The target is the E9imm peptide from Streptomyces: MRPMEMSRAEAAALVQRIMDADYASKDEVDGWLGRLDRALACPSGHVSGLIFWPPERELSADEVVGQALAYRPIPLGGRAESETR

The starting binder is a nanobody: EVQLVESGGGLVQPGGSLRLSCAASGFTSSILATGWFRQAPGQEREFVALIYIKSGGTDYSDSAKGRFTISRDNAKNTVYLQMNSLKPEDTGVYFCAAAKRRYGFDIKDDYDYWGQGTQVTVSS

Modelled complex:
């Protein structure tokens, strides 16, 4: 597995495989979606939402990655991870 | 539109076996997964098994693992469920379902098309 980052092209290729159900098990695709959420700085479940429940129209794999990169998180003071500081 | 027809149900004794078939027709080219669900009287449909069409990979419910095998005829749009070591709690209507969208495919809401069902009764 790469360090927590992948290129835009690699992310799009992985999204395309997910769209095509080109995976051997639910555990495998869940792992791929988790890697995409982390690599694209998205909350858990965000990338799968863009792929499978788009609000207006189906997106290409590249459009999914582009919209994921445009995600703007809601500022959350006191997030559990930040409290260890 | 996709149409699904199940067959192979029937009455069987505990410990017996049945093989269910699901024949798909219509616009089948973009089916991503085919699955089996079952419904006992008064219960919701519950997931049994699925097969991913492109990879051939399979997933099973806990109750099906080790007893049931889902498979696909590569030359035809037909999926099978081999059910071995049948128990009275396996009794119910078995439905074939096909998905063109979503992922995971282990819940009924992931599926777009459904057959009419075939009855399986496990009783002495």
């Amino acid at each position: 597995m790469r360090p927590m980052e992948m290129s835009r092209a690699e992310a799009a290729a992985l999204v395309q495989r997910i769209m095509d159900a080109d995976y051997a098990s639910k555990d495998e695709v869940d792992g791929w979606l988790g890697r995409l959420d982390r690599a694209l700085a998205c909350p858990s479940g965000h990338v799968s939402g863009l792929i499978f429940w788009p609000p207006e129209r189906e997106l290409s794999a590249d459009e999914v990655v582009g919209q994921a990169l445009a995600y703007r998180p809601i500022p959350l003071g006191g997030r559990a991870e930040s409290e260890t500081r | 539109e996709v149409q699904l027809v199940e067959s192979g149900g029937g009455l069987v004794q505990p410990g017996g076996s049945l093989r269910l078939s699901c024949a798909a027709s219509g616009f089948t080219s973009s089916i991503l997964a085919t699955g089996w669900f079952r419904q006992a009287p008064g219960q919701e449909r519950e997931f049994v098994a699925l097969i991913y069409i492109k990879s051939g990979g399979t997933d099973y419910s806990d109750s099906a693992k080790g007893r049931f095998t889902i498979s696909r005829d590569n030359a035809k749009n037909t999926v099978y469920l081999q059910m071995n070591s049948l128990k009275p709690e396996d009794t119910g209507v078995y439905f074939c379902a096909a998905a063109k969208r979503r992922y995971g495919f282990d819940i009924k809401d992931d599926y777009d098309y459904w057959g009419q069902g075939t009855q399986v009764t496990v009783s002495s």

Residues are numbered sequentially along each chain, not by an antibody scheme. Every structure and binding effect here is computed, not measured.

The site includes the target's A21–S25 loop, the helical residues around it, and a patch at F52 and W53. The binder starts with CDR2 along the loop, CDR1's L32 against target D20 and A21, and CDR3's Y103 on the patch.

How does combining Y52T, S55Y and R102M change binding? It sharply erodes predicted binding. In the starting design, our first baseline, Y52 lies along target Y23–S25, S55 hydrogen-bonds to the target's Y23 backbone, and R102 grazes target F52. The variant cannot be placed reliably, and this trial cannot separate the three mutations.

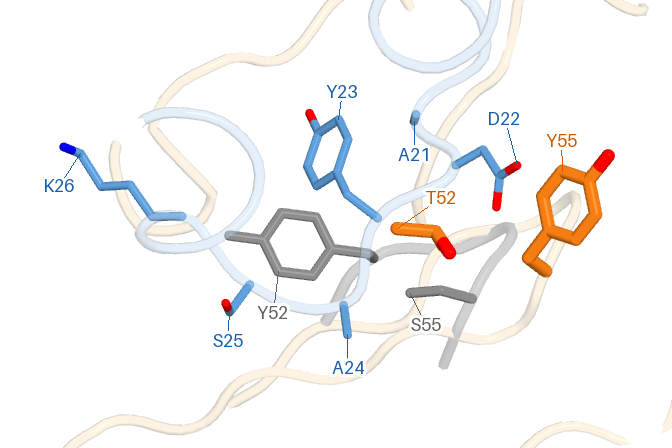
Y52T and S55Y beside target A21–K26, with old side chains gray, new ones orange and target residues blue. These views use one predicted model apiece and draw its polar contacts as dashes; the text counts only contacts that most of the models share.

What does G57L do to binding? It greatly weakens modelled binding. This CDR2 glycine only brushes target A24, and the leucine variant has no dependable pose. Contacts do not explain the loss, though the position may need glycine's small size or flexibility.

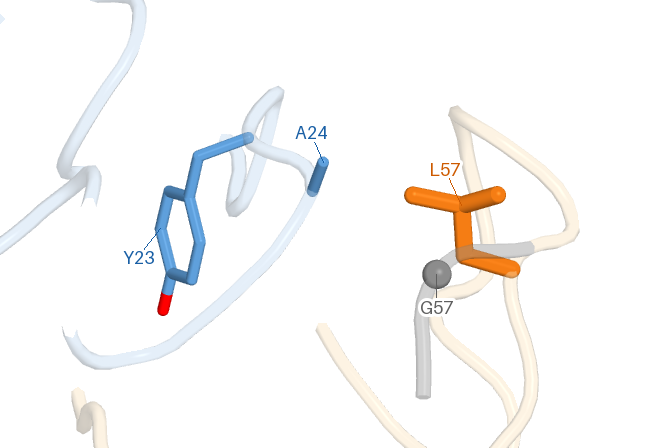
G57L beside target Y23 and A24.

How would you rate Y52S? Very harmful, the prediction says. Tyrosine covers target Y23, A24 and S25 and hydrogen-bonds to the K26 backbone. With serine, no convincing complex emerges, probably because so short a side chain cannot span that stretch.

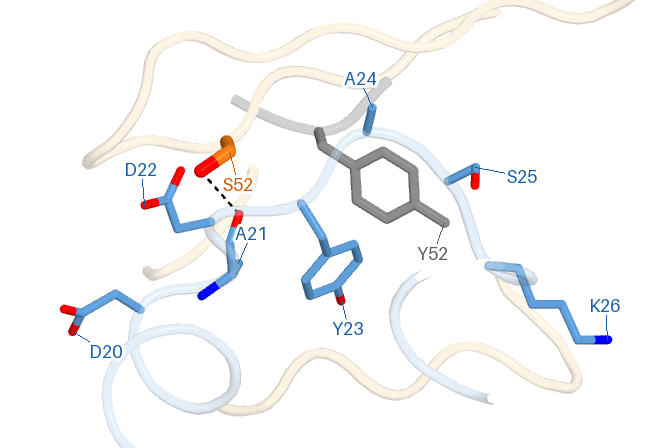
Y52S beside target D20–K26.

Where does S55L stand relative to the baseline? Far behind in predicted binding. Leucine rests against target D22 and Y23, and binder K54 gains a salt bridge to D22, but serine's hydrogen bond to the Y23 backbone disappears. That bond seems worth more than the added contacts.

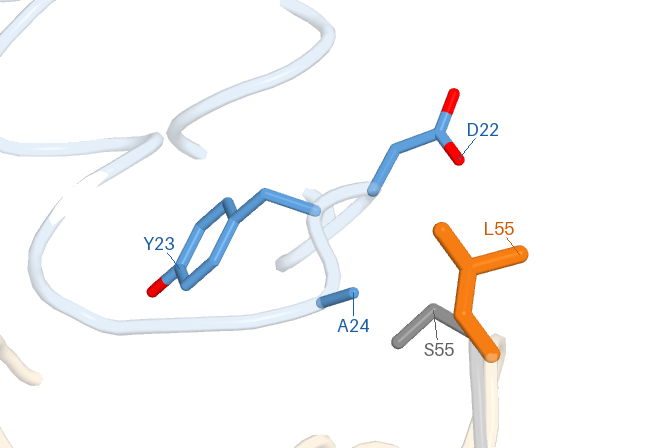
S55L beside target D22, Y23 and A24.

Would ordering G104R give you a better binder? Yes, a better one is predicted. The CDR3 glycine hardly reaches target Y23 and K26, whereas arginine forms a salt bridge with target D30 and leans on F52. Binder T58 also gains a backbone hydrogen bond with target A24, and binder R102 meets target M19. These gains apparently outweigh the like charge of nearby target K26 and several lost contacts, including binder R101's salt bridge to target E58. G104R joins the baseline.

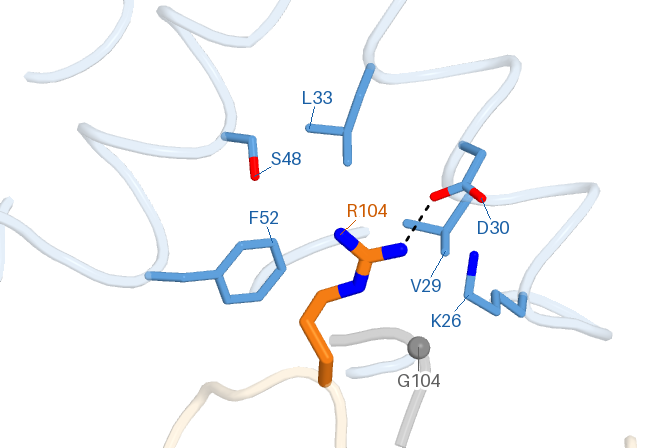
G104R among target K26, V29, D30, L33, S48 and F52.

How does A33V change binding? It erodes computed binding severely. The CDR1 alanine has no stable contact, while valine just grazes target A21 and binder L32 regains its contact there. These small shifts do not account for the drop.

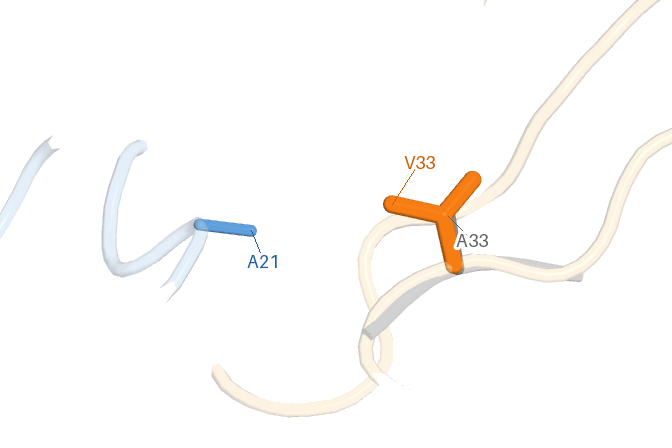
A33V beside target A21.

What does S55V do to binding? It weakens predicted binding. Valine sits against target D22, Y23 and A24 but, like leucine, has no hydroxyl to offer the Y23 backbone. Again, nonpolar contact appears a poor substitute for that hydrogen bond.

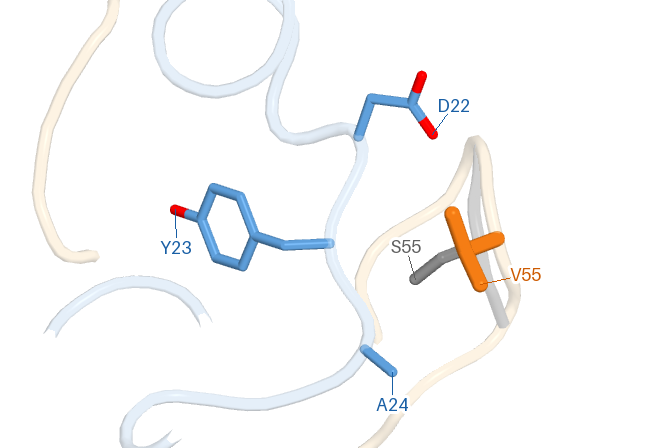
S55V beside target D22, Y23 and A24.

How does K54L rate as a mutation? Very harmful, by the computation. Both side chains lie against target D22, and binder D106 even gains a salt bridge to target K26. One plausible reason for the loss is that a positive charge suits the neighborhood of the target's acidic D20 and D22.

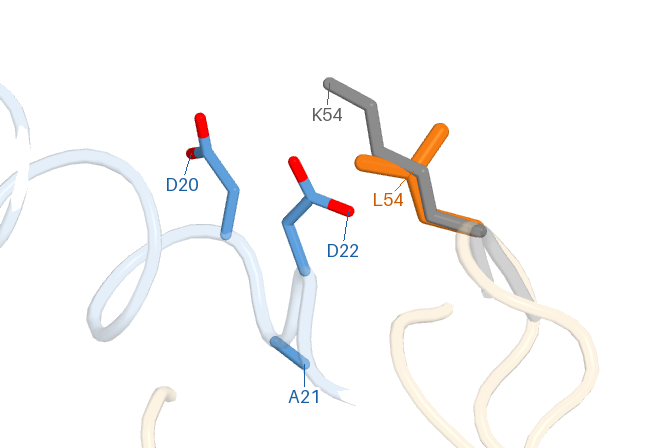
K54L beside target D20, A21 and D22.

Where does T58L stand against the baseline? About level in predicted binding, so threonine stays. The backbone-to-backbone hydrogen bond with target A24 gives way to a faint touch, suggesting that this CDR2 bond contributes little.

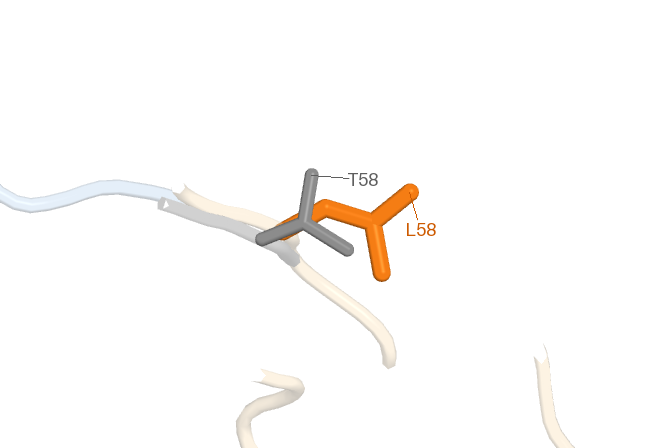
T58L, with no target residue close enough to be drawn.

Would ordering F105Y give you a better binder? Yes, it is expected to bind better. Either ring rests on target A21, and the contact changes lie elsewhere. Binder L32 returns to target A21, Y52 hydrogen-bonds to the target's K26 backbone, and K54 forms a salt bridge with target D20, while R102 leaves target M19, I51 and E58. The added hydroxyl may subtly reseat the binder against the loop. F105Y is carried forward.

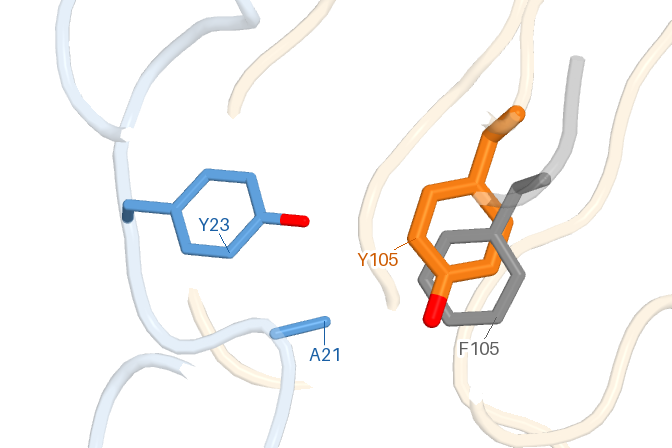
F105Y beside target A21 and Y23.

How do A33V, Y103G and D112Q together change binding? They boost predicted binding, and all three enter the baseline. Y103 gives up its packing against target L33, S48, F52 and W53, leaving a glycine that skims Y23 and F52. V33 grazes target A21, and position 112 makes no lasting contact before or after.

Meanwhile, binder R102 regains target M19 and I51, and binder S55 meets target A24, although the L32, Y52 and K54 contacts gained with F105Y vanish. Glycine may let CDR3 settle differently, but no single mutation can take the credit. Notice that A33V, unfavorable alone on an earlier baseline, is tolerated in this company.

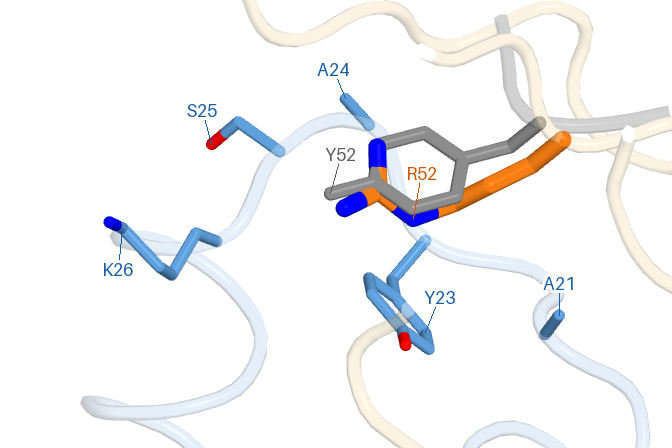
Y52R beside target A21, Y23, A24, S25 and K26.



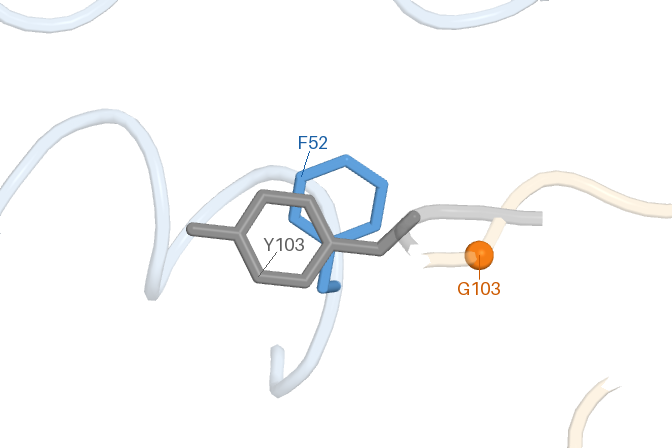
Y103G beside target F52, with the old binder laid onto the new pose.

What do Y52I, G57D and D59R together do to binding? They greatly weaken modelled binding, leaving no trustworthy pose. In the baseline, Y52 lines the target loop, G57 brushes target A24, and D59 contacts target S25 and K26, hydrogen-bonding to the latter's backbone. Arginine could be repelled by that lysine, but the other two positions have already proved sensitive on their own.

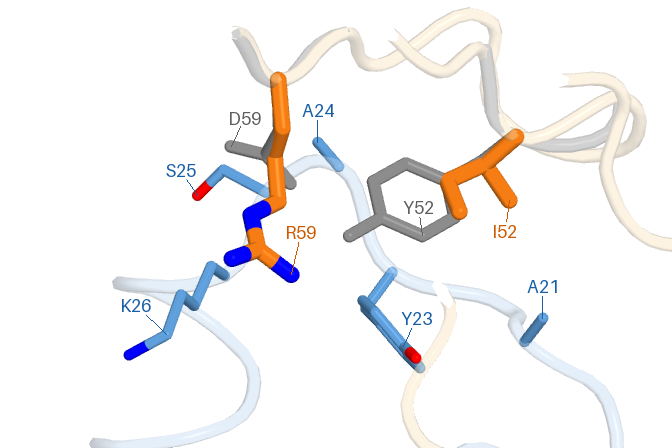
Y52I and D59R beside target A21 and Y23–K26, with the variant laid onto the earlier design's pose.

How would you rate Y105N? Very harmful to predicted binding. Tyrosine's contact with target A21 is lost, and asparagine scarcely reaches target Y23. A small polar amide probably cannot replace the broad surface that either aromatic ring provides.

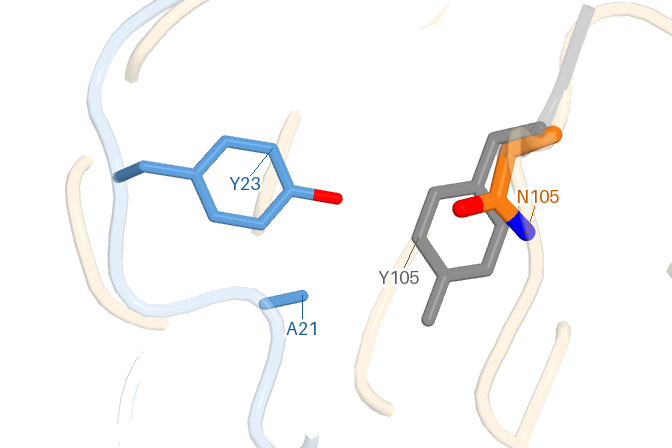
Y105N beside target A21 and Y23.

Where does R102S stand relative to the baseline? Behind in computed binding. Arginine stretches across target M19, I51, F52 and E58 and hydrogen-bonds to the L59 backbone. Serine keeps only M19 and F52, so reach and a hydrogen-bonding tip both seem useful.

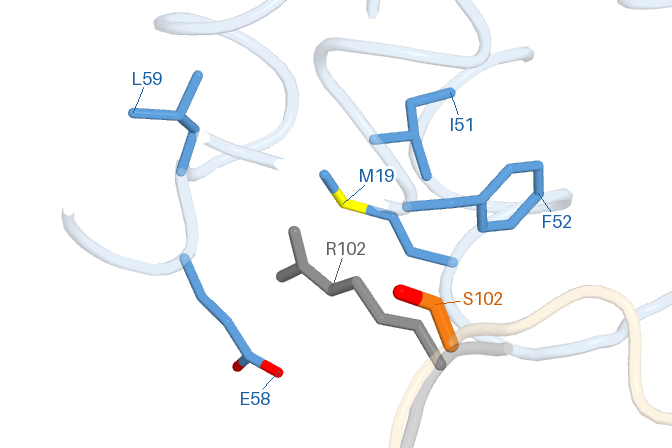
R102S among target M19, I51, F52, E58 and L59.

Would ordering Y52W, S55T and R102Q together give you a better binder? No, a far worse one is predicted. Tryptophan keeps the loop contacts and adds a hydrogen bond to target Y23, while threonine preserves the bond to that residue's backbone. However, glutamine loses target E58 and L59, and binder D59 loses its contact with target S25 and its bond to the K26 backbone. Either set of losses could matter, and this trial isolates neither.

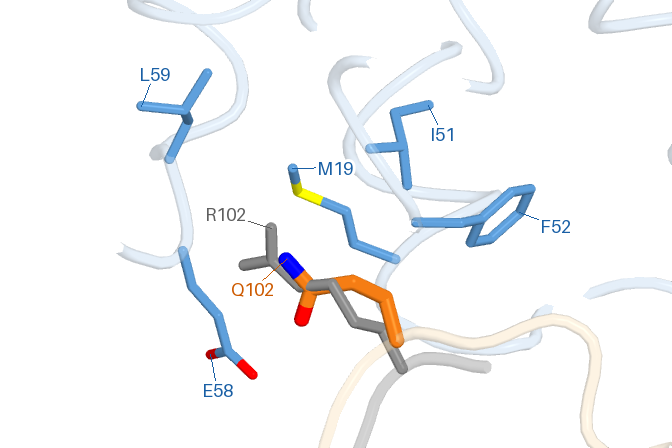
R102Q among target M19, I51, F52, E58 and L59.

The best design carries A33V, Y103G, G104R, F105Y and D112Q. It has a confidently modelled interface and is predicted to bind far better than the start: EVQLVESGGGLVQPGGSLRLSCAASGFTSSILVTGWFRQAPGQEREFVALIYIKSGGTDYSDSAKGRFTISRDNAKNTVYLQMNSLKPEDTGVYFCAAAKRRGRYDIKDDYQYWGQGTQVTVSS

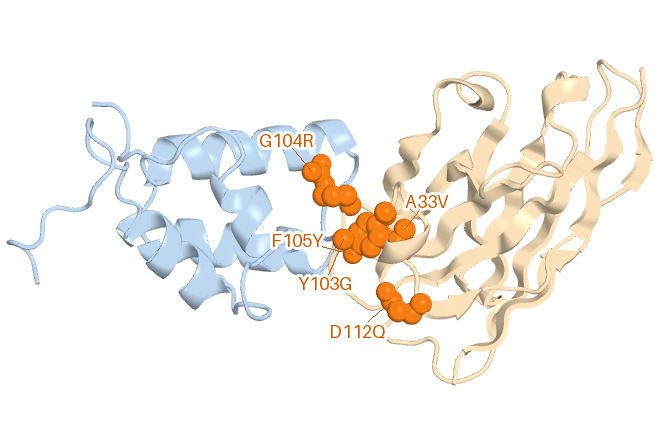
The final complex, with the target pale blue, the binder pale orange and side chains that differ from the start as orange spheres.

The predictions favor a binder that holds two parts of this target. Along the target loop, they favor tyrosine at binder position 52, lysine at 54 near the acidic residues, serine at 55 and aspartate at 59 for hydrogen bonds to the backbone, and tyrosine at 105 against target A21. Around target F52, they favor two binder arginines, R102 reaching toward target E58 and L59, and R104 pairing with target D30. The ring at binder position 103 is dispensable, at least in the final combination.

They disfavor nonpolar replacements at binder positions 54 and 55, bulk at 57, and shorter side chains at 102 and 105. They also disfavor replacing Y52 even with a long side chain: Y52R, tried on the baseline directly after F105Y, is predicted to bind worse, contacting target A21, Y23 and S25 but losing A24 and the hydrogen bond to the K26 backbone.